# Edits to a nanobody directed at a DUF1844 domain-containing protein

Target, a DUF1844 domain-containing protein from Actinomycetota: MEPDEVRNGEAERAKLTAELLSELERELKQTPVAEHVRRMLASLSTLAVQRLGMGEADKELRDLGQAHLAIECFRVLSEALVAAGIDEEADAYREVLSQMQLAFVAELNRPDVSSEAVGQDTPESNSREQNASETEGGEAQP

Starting nanobody, numbered sequentially along the chain: QVQLVESGGGLVQAGGSLRLSCAASGSISGAVSTGWYRQAPGKQRELVAAIFSGGSTKYADSVKGRFTLSRDNAKNTVYLQMNSLKPEDTAVYYCNVAYYRSYWGQGTQVTVSS

Computed backbone of the complex, before any changes:
């Protein structure tokens, strides 16, 4: 590669980076905070469904502690929008929340399953409270 | 760990009322769901009523209009008001609190005589 081609490549990358930064700045200035929160809600609902492990493709992602966290974050953020008077989609958020909560509790309370992975012996994890969570501290304190 | 203690069960005539209480040893305000299940002899445990952290409720169809779930977060207690009781409501009633794991009470017997 000739030295001029290397310099041209670096200058082209610097231009693209500057243009990207300018676009990101414009996006931040123009996007209301509520829209950022809506994007977080979409992400959280996706994560909750994945960590519930309900789809065949998601079985290996099943982690009820993580599902719990995503569902709780979704609830709090959606309630904050409603409390701020941004309630155009309040019924939709409540329905999504309700569906996620029902699925979560059904998975926790499945009779005779005990989520075979629960086992009586918690390996290195000392979560003796029925293998309540592979995730941190939420189990020890409500 | 959350300990749950049910009370308020007993024998009652059909058409009567009972109020079940479930006192929790820790805060229940962060739970995804709080409510009651029941198990009749030879049957699987079934949901009776639950209240979710977002405020939504679910009742079994067989108890709608007769049972009312309520919660007192300051006392860490959940209640089930059971009115117009029927013999079919005879079961052991279990309190349930669900976080990232589920906690159960020991159960309280409800018997409804005809």
């Amino acid at each position: 590669m000739e030295p001029d081609e290397v310099r041209n490549g670096e200058a082209e990358r610097a231009k693209l980076t500057a243009e990207l930064l300018s676009e990101l700045e414009r996006e931040l200035k123009q996007t209301p905070v509520a829209e950022h929160v809506r994007r977080m809600l979409a992400s959280l609902s996706t994560l909750a469904v994945q960590r519930l492990g309900m789809g065949e493709a998601d079985k290996e992602l099943r982690d009820l502690g993580q599902a719990h966290l995503a569902i709780e974050c979704f609830r709090v953020l959606s309630e904050a929008l409603v409390a701020a008077g941004i309630d155009e989609e309040a019924d939709a958020y409540r329905e999504v929340l309700s569906q996620m909560q029902l699925a979560f509790v059904a998975e926790l309370n499945r009779p005779d399953v005990s989520s075979e992975a629960v086992g009586q012996d918690t390996p290195e994890s000392n979560s003796r409270e029925q293998n309540a969570s592979e995730t941190e501290g939420g189990e020890a304190q409500p | 760990q959350v300990q749950l203690v049910e009370s308020g069960g007993g024998l009652v005539q059909a058409g009567g009322s009972l109020r079940l209480s479930c006192a929790a040893s820790g805060s229940i305000s962060g739970a995804v769901s709080t409510g009651w299940y029941r198990q009749a002899p030879g049957k699987q445990r079934e949901l009776v009523a639950a209240i979710f952290s977002g405020g939504s409720t679910k009742y079994a169809d067989s108890v709608k209009g007769r049972f009312t779930l309520s919660r007192d977060n300051a006392k860490n207690t959940v209640y089930l008001q059971m009115n117009s009781l029927k013999p079919e409501d005879t079961a052991v009633y279990y309190c349930n609190v669900a976080y990232y794991r589920s906690y159960w009470g020991q159960g309280t017997q409800v018997t409804v005589s005809s």

All structures and effects on binding were predicted from computer-built models of the interface, and none was measured.

Mutant 1. The binder edits were serine 53 to threonine in CDR2 and tyrosine 103 to aspartate in CDR3. Ser53 had hydrogen-bonded to target Arg75 and Gln101, while Tyr103 had no consistent partner. Predicted binding was far weaker than for the starting design, and no reliable placement emerged. The added methyl may have crowded a polar site, or the aspartate may have unsettled CDR3.

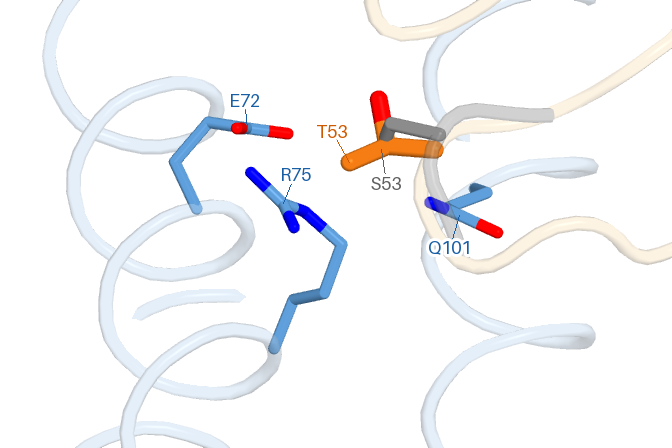
Serine 53 (gray) to threonine (orange), overlaid on the earlier pose, with target Glu72, Arg75 and Gln101 in blue. Dashes in these pictures mark polar contacts in a single prediction; the description keeps to bonds found in a majority of the models.

Mutant 2. Serine 27 to valine in CDR1 was paired with tyrosine 99 to leucine in CDR3. Ser27 had no regular contact, and Tyr99 had only grazed target His68, Phe104 and Leu108. The mutant came out far behind the starting design in the prediction, with its position uncertain. Such light contacts did not explain the loss.

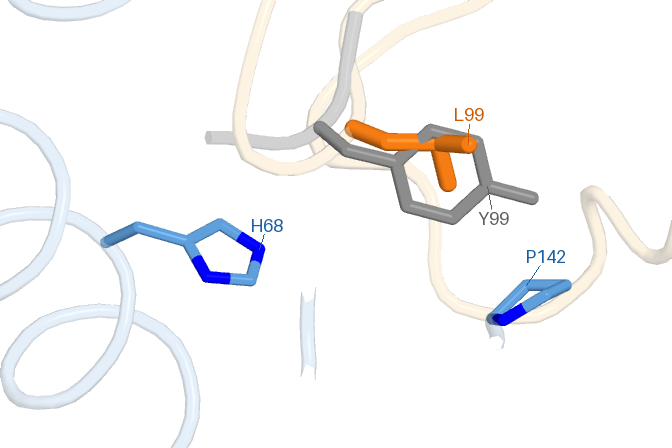
Tyrosine 99 to leucine on the earlier pose, with target His68 and Pro142.

Mutant 3. Both edits lay in CDR3: asparagine 96 to phenylalanine and tyrosine 100 to isoleucine. Asn96 had hydrogen-bonded to target Asn109, and Tyr100 had rested against target His68. The modelled interaction became much weaker and had no well-defined geometry. One plausible cause was that phenylalanine cannot replace an amide's hydrogen bond.

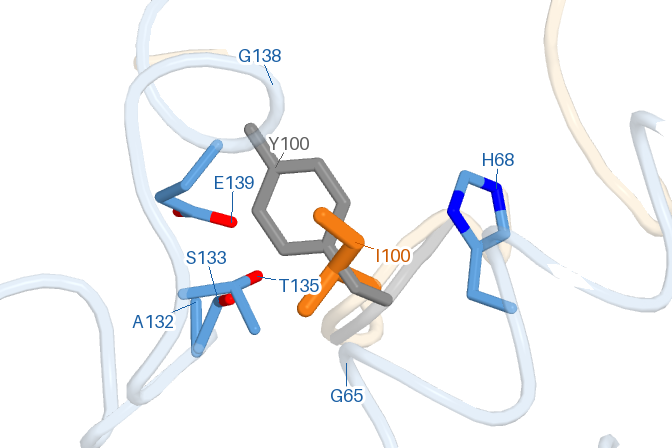
Tyrosine 100 to isoleucine on the earlier pose, with target Gly65 and His68.

Mutant 4. Serine 27 to threonine changed a residue without a steady partner, and asparagine 96 to aspartate changed one bonded to target Asn109. The pair was predicted to impair binding severely, and the binder could not be placed reliably. Aspartate keeps asparagine's shape, so its charge or its lack of a hydrogen-bond donor may have mattered.

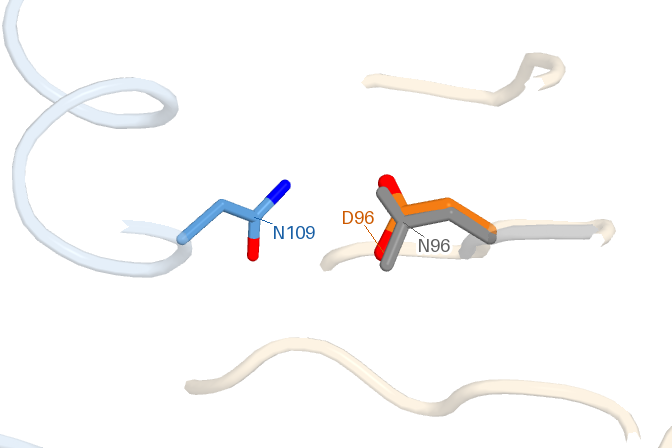
Asparagine 96 to aspartate on the earlier pose, with target Asn109.

Mutant 5. Serine 27 to threonine was combined with alanine 98 to serine in CDR3, where Ala98 had lightly touched target Val105 and Leu108. This mutant fell far behind the starting design in the prediction and gave no dependable complex. A hydroxyl may have suited those nonpolar neighbors poorly, although the edit at position 27 could also have been responsible.

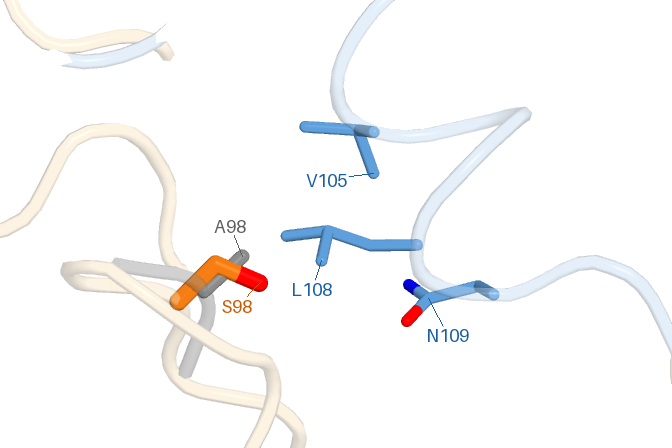
Alanine 98 to serine on the earlier pose, with target Val105, Leu108 and Asn109.

Mutant 6. Glycine 30 to threonine in CDR1 accompanied phenylalanine 52 to valine in CDR2. Gly30 had no consistent contact, whereas Phe52 had lain against target Gln101 and Leu102. The modelled interaction got stronger, and both edits were carried forward. Val52 kept those contacts and added target Ser98, while Thr30 found no partner. The binder shifted, and its Gly54 backbone gained hydrogen bonds to target Ser98 and Gln101 as Ser53 lost its bond to target Arg75. The smaller hydrophobic side chain probably let CDR2 settle closer to the target helix, though the edits were not tested separately.

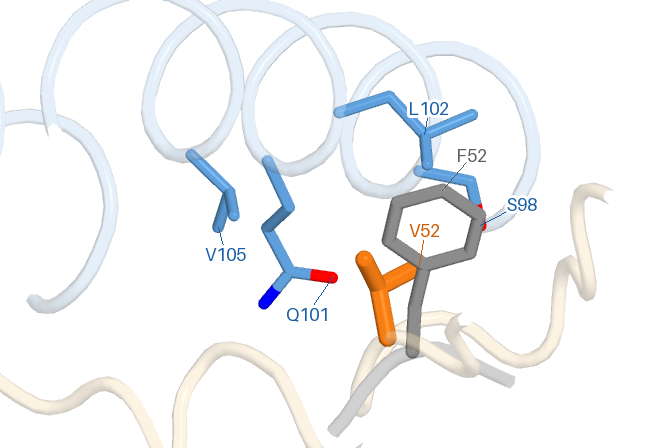
Phenylalanine 52 to valine, with target Ser98, Gln101, Leu102 and Val105.

Mutant 7. The edits were glycine 54 to histidine in CDR2 and tyrosine 100 to lysine. The Gly54 backbone had bonded to target Ser98 and Gln101, and Tyr100 had contacted target His68. The mutant came out ahead of mutant 6 in the prediction and became the best design so far, the basis for subsequent edits. In a shifted pose, His54 lay against target Arg94 and Ser98 and hydrogen-bonded to the serine, while Lys100 maintained the His68 contact. Histidine may have helped by covering more of the helix while still offering a polar partner, but lysine could have shared the credit.

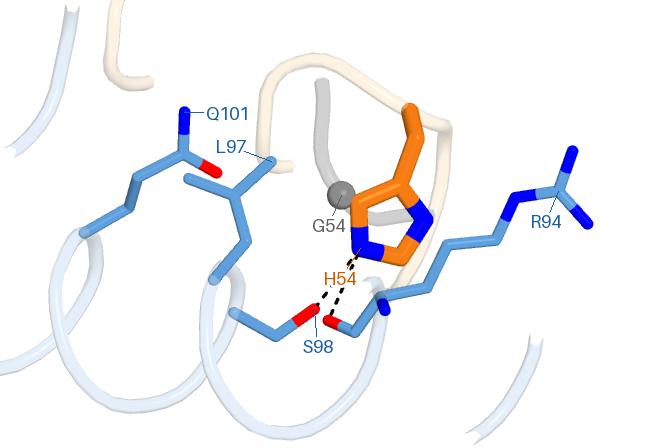
Glycine 54 to histidine, with target Arg94, Leu97, Ser98 and Gln101.

Mutant 8. Serine 56 to arginine in CDR2 came with arginine 101 to glycine in CDR3. Ser56 had hydrogen-bonded to target Ser98, and the binder's Arg101 had brushed target Leu108. Predicted binding was much weaker than for mutant 7, with no trustworthy orientation. Arginine may have been too long to preserve the serine's bond, and glycine may have loosened CDR3.

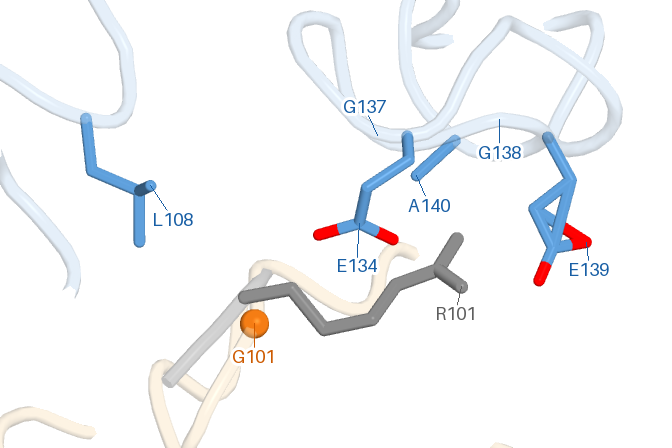
Arginine 101 to glycine on the earlier pose, with target Leu108, Glu134 and Glu139.

Mutant 9. Valine 52 to tyrosine was joined by lysine 100 to tyrosine. Val52 had sat against target Ser98, Gln101 and Leu102, and Lys100 against target His68. The modelled interaction weakened sharply, and its arrangement was uncertain. Because Tyr100 had been accommodated earlier, the likelier cause was the large, hydroxyl-bearing ring at position 52.

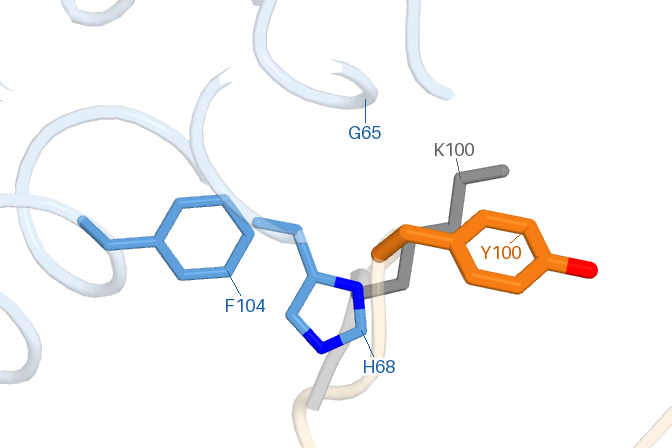
Lysine 100 to tyrosine, with target Gly65, His68 and Phe104.

Mutant 10. Valine 52 to threonine altered the contact with target Ser98, Gln101 and Leu102, and alanine 98 to asparagine altered one with target Val105. Together they were predicted to impair binding greatly, and no clear pose was found. Both put polar groups beside hydrophobic target residues, where shedding water was probably costly.

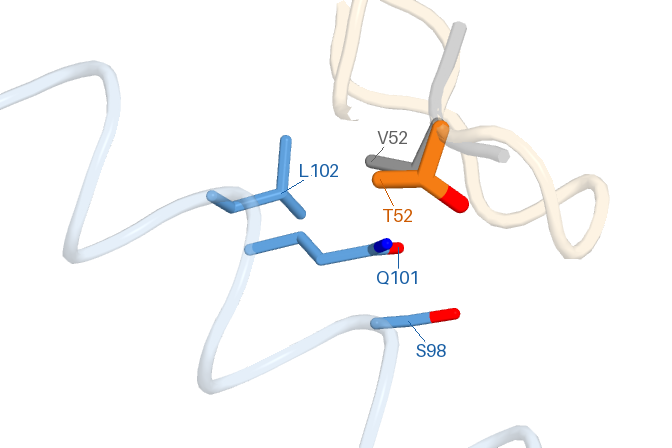
Valine 52 to threonine on the earlier pose, with target Ser98, Gln101 and Leu102.

Mutant 11. The CDR3 edits were asparagine 96 to threonine and serine 102 to asparagine. Both original residues had hydrogen-bonded to target Asn109, and Ser102 had also touched target Leu108. The prediction put the mutant far behind the best design so far. Asn102 retained the serine's contacts, but Thr96 had no steady partner, and the binder moved so that its Val32 and Ser33 lost contact with target Val105. Threonine was probably too short to reach Asn109.

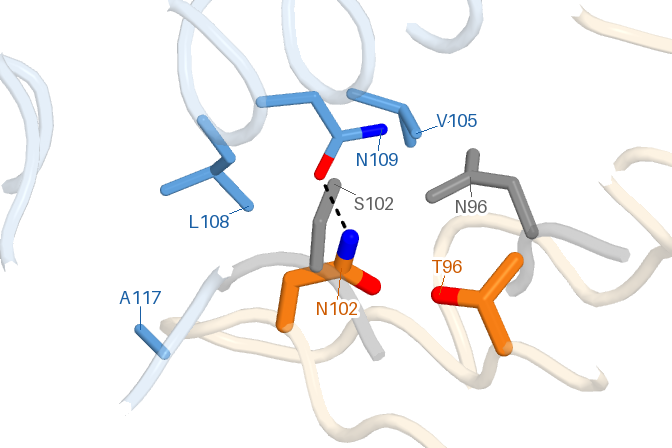
Serine 102 to asparagine and asparagine 96 to threonine, with target Val105, Leu108 and Asn109.

Mutant 12. Serine 33 to aspartate in CDR1 was paired with serine 102 to leucine. Ser33 had contacted target Val105, while Ser102 had touched target Leu108 and bonded to Asn109. Predicted binding was far weaker, and the complex was poorly defined. A charge beside valine and the removal of a bonding hydroxyl were both plausible causes.

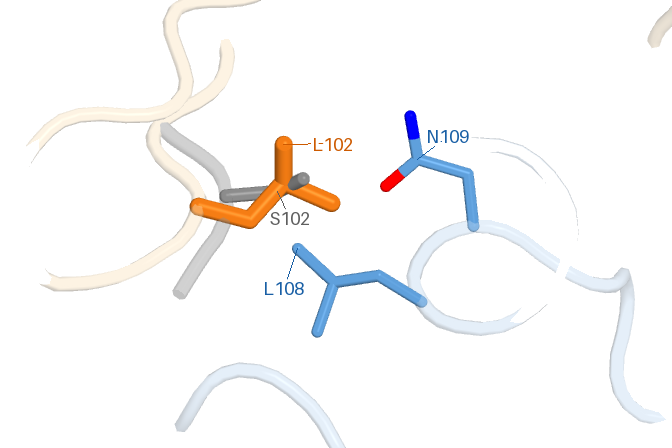
Serine 102 to leucine on the earlier pose, with target Leu108 and Asn109.

Mutant 13. Alanine 98 to asparagine was combined with arginine 101 to serine. The alanine had rested on target Val105, and the arginine had skimmed target Leu108. The modelled interaction got much weaker, leaving the binder's position unresolved. As in mutants 5 and 10, a larger, polar residue at position 98 may have fitted poorly.

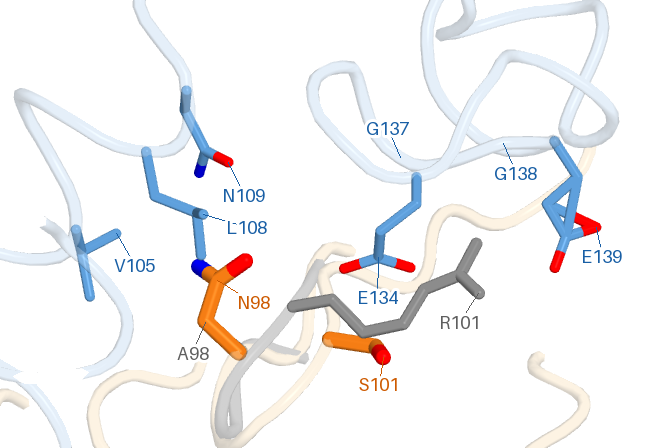
Arginine 101 to serine and alanine 98 to asparagine on the earlier pose, with target Val105, Leu108 and Asn109.

Mutant 14. The edits were valine 52 to tyrosine and tyrosine 103 to isoleucine. Val52 had contacted target Ser98, Gln101 and Leu102, whereas Tyr103 lacked a regular partner. The mutant came out far behind in the prediction, without a reliable pose. Sharing Tyr52 with mutant 9, it added to the suspicion that this ring did not fit against the helix.

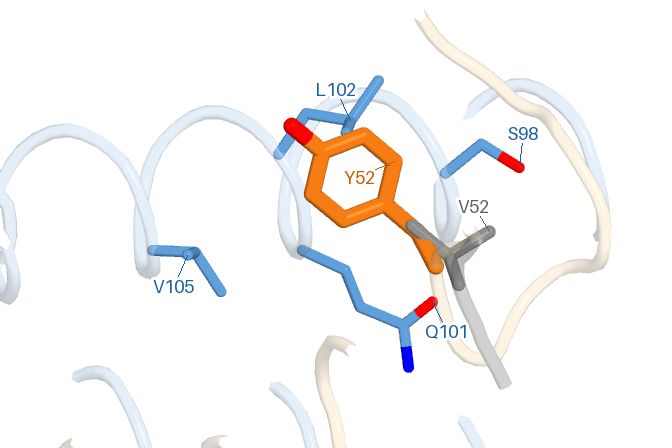
Valine 52 to tyrosine on the earlier pose, with target Ser98, Gln101, Leu102 and Val105.

Mutant 15. Lysine 58 to arginine in CDR2 accompanied asparagine 96 to arginine. Lys58 had lain along target Leu102, and Asn96 had bonded to target Asn109. These edits were predicted to impair binding heavily, and no new contacts could be assigned with confidence. Although arginine can donate hydrogen bonds, it was perhaps too long for position 96.

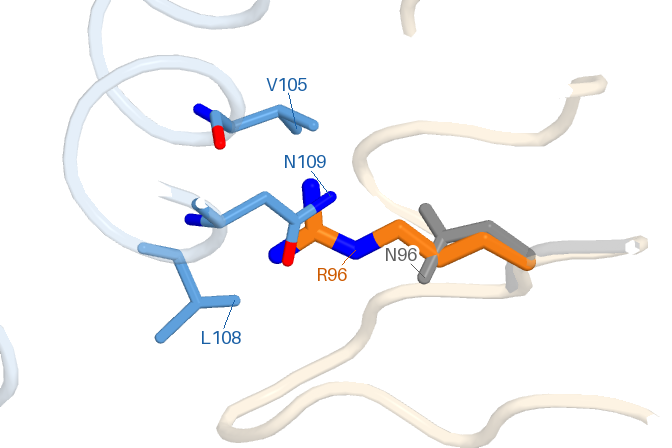
Asparagine 96 to arginine on the earlier pose, with target Val105, Leu108 and Asn109.

Mutant 16. Valine 32 to leucine in CDR1 came with serine 53 to tyrosine. Val32 had nestled against target Gln101, Phe104 and Val105, and Ser53 had bonded to Gln101 through both backbone and side chain. Predicted binding was much weaker, and the placement was doubtful. Either larger side chain could have pushed the binder away from the helix.

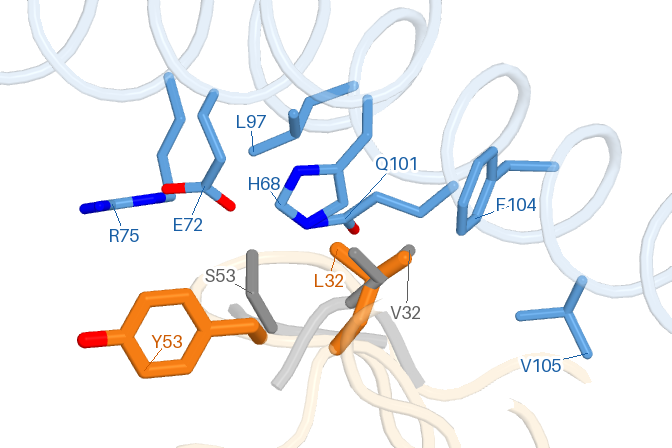
Valine 32 to leucine and serine 53 to tyrosine, with target Arg75, Gln101, Phe104 and Val105.

Mutant 17. Histidine 54 to tryptophan was paired with arginine 101 to lysine. His54 had touched target Arg94 and bonded to Ser98, while Arg101 had grazed target Leu108. The modelled interaction got weaker. Trp54 contacted target Ser78, Glu79, Tyr93, Arg94 and Leu97 and hydrogen-bonded to Glu79, and Lys101 brushed target Leu108 and Gln130. As the pose shifted, the binder's Arg45 gained a bond to the backbone of target Asn109, but Val32 parted from target Val105. The broader contact apparently did not repay the losses at Ser98 and Val105.

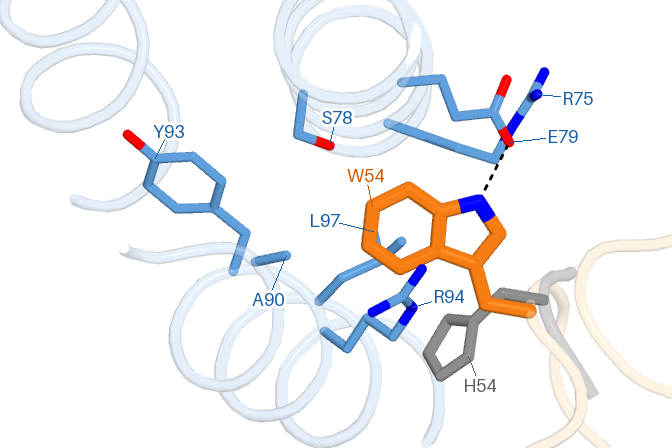
Histidine 54 to tryptophan, with target Ser78, Glu79, Tyr93, Arg94 and Leu97.

Mutant 18. The edits were valine 32 to isoleucine and valine 52 to tyrosine. Val32 had touched target Gln101, Phe104 and Val105, and Val52 had touched target Ser98, Gln101 and Leu102. In the prediction the mutant trailed far behind the best design so far and had no settled orientation. Tyr52 was again the likely obstacle, though the extra bulk of isoleucine may have contributed.

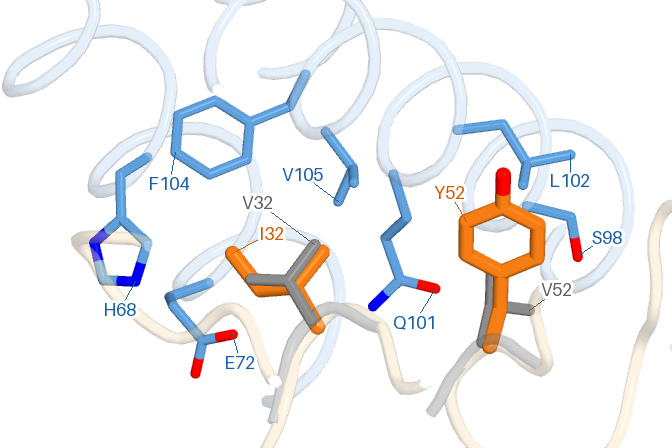
Valine 32 to isoleucine and valine 52 to tyrosine on the earlier pose, with target Ser98, Gln101, Leu102, Phe104 and Val105.

Mutant 7 was the best design overall, with a confidently modelled interface and far stronger predicted binding than the start. It carried glycine 30 to threonine, phenylalanine 52 to valine, glycine 54 to histidine and tyrosine 100 to lysine.

Final sequence: QVQLVESGGGLVQAGGSLRLSCAASGSISTAVSTGWYRQAPGKQRELVAAIVSHGSTKYADSVKGRFTLSRDNAKNTVYLQMNSLKPEDTAVYYCNVAYKRSYWGQGTQVTVSS

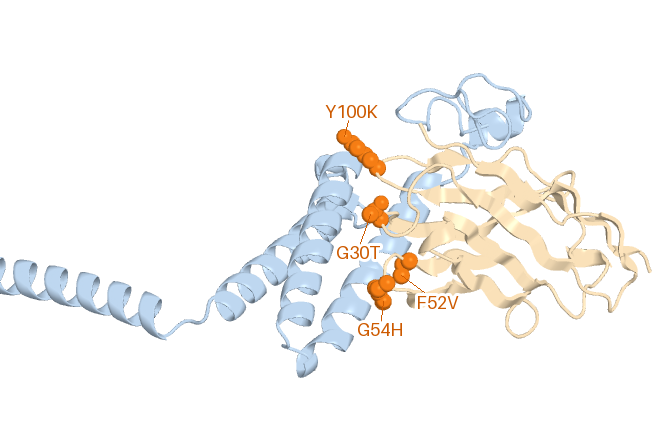
The final complex, with the target in pale blue, the binder in pale orange and the side chains that differ from the start as orange spheres.

The predictions favored a binder that fitted closely along the target's helical surface from Arg94 to Asn109, although paired edits left each single-position preference an inference. Around target Gln101, Leu102, Phe104 and Val105, they favored compact, uncharged binder residues: Val32, Ser33, Val52 and Ala98. Hydrogen bonds flanked this patch. On one side, binder Ser53 engaged target Gln101, and His54 and Ser56 engaged target Ser98. On the other, binder Asn96, Ser102 and framework Tyr37 converged on target Asn109, with framework Trp104 alongside. Binder Lys58 and Lys100 added contacts with target Leu102 and His68, respectively.

The predictions disfavored mutants that replaced Asn96, enlarged positions 32, 53 or 56, put tyrosine or threonine at 52, or brought charge or added polarity to 33 or 98. They also favored keeping the close fit at target Ser98 and Val105 over reaching more surface with tryptophan at position 54.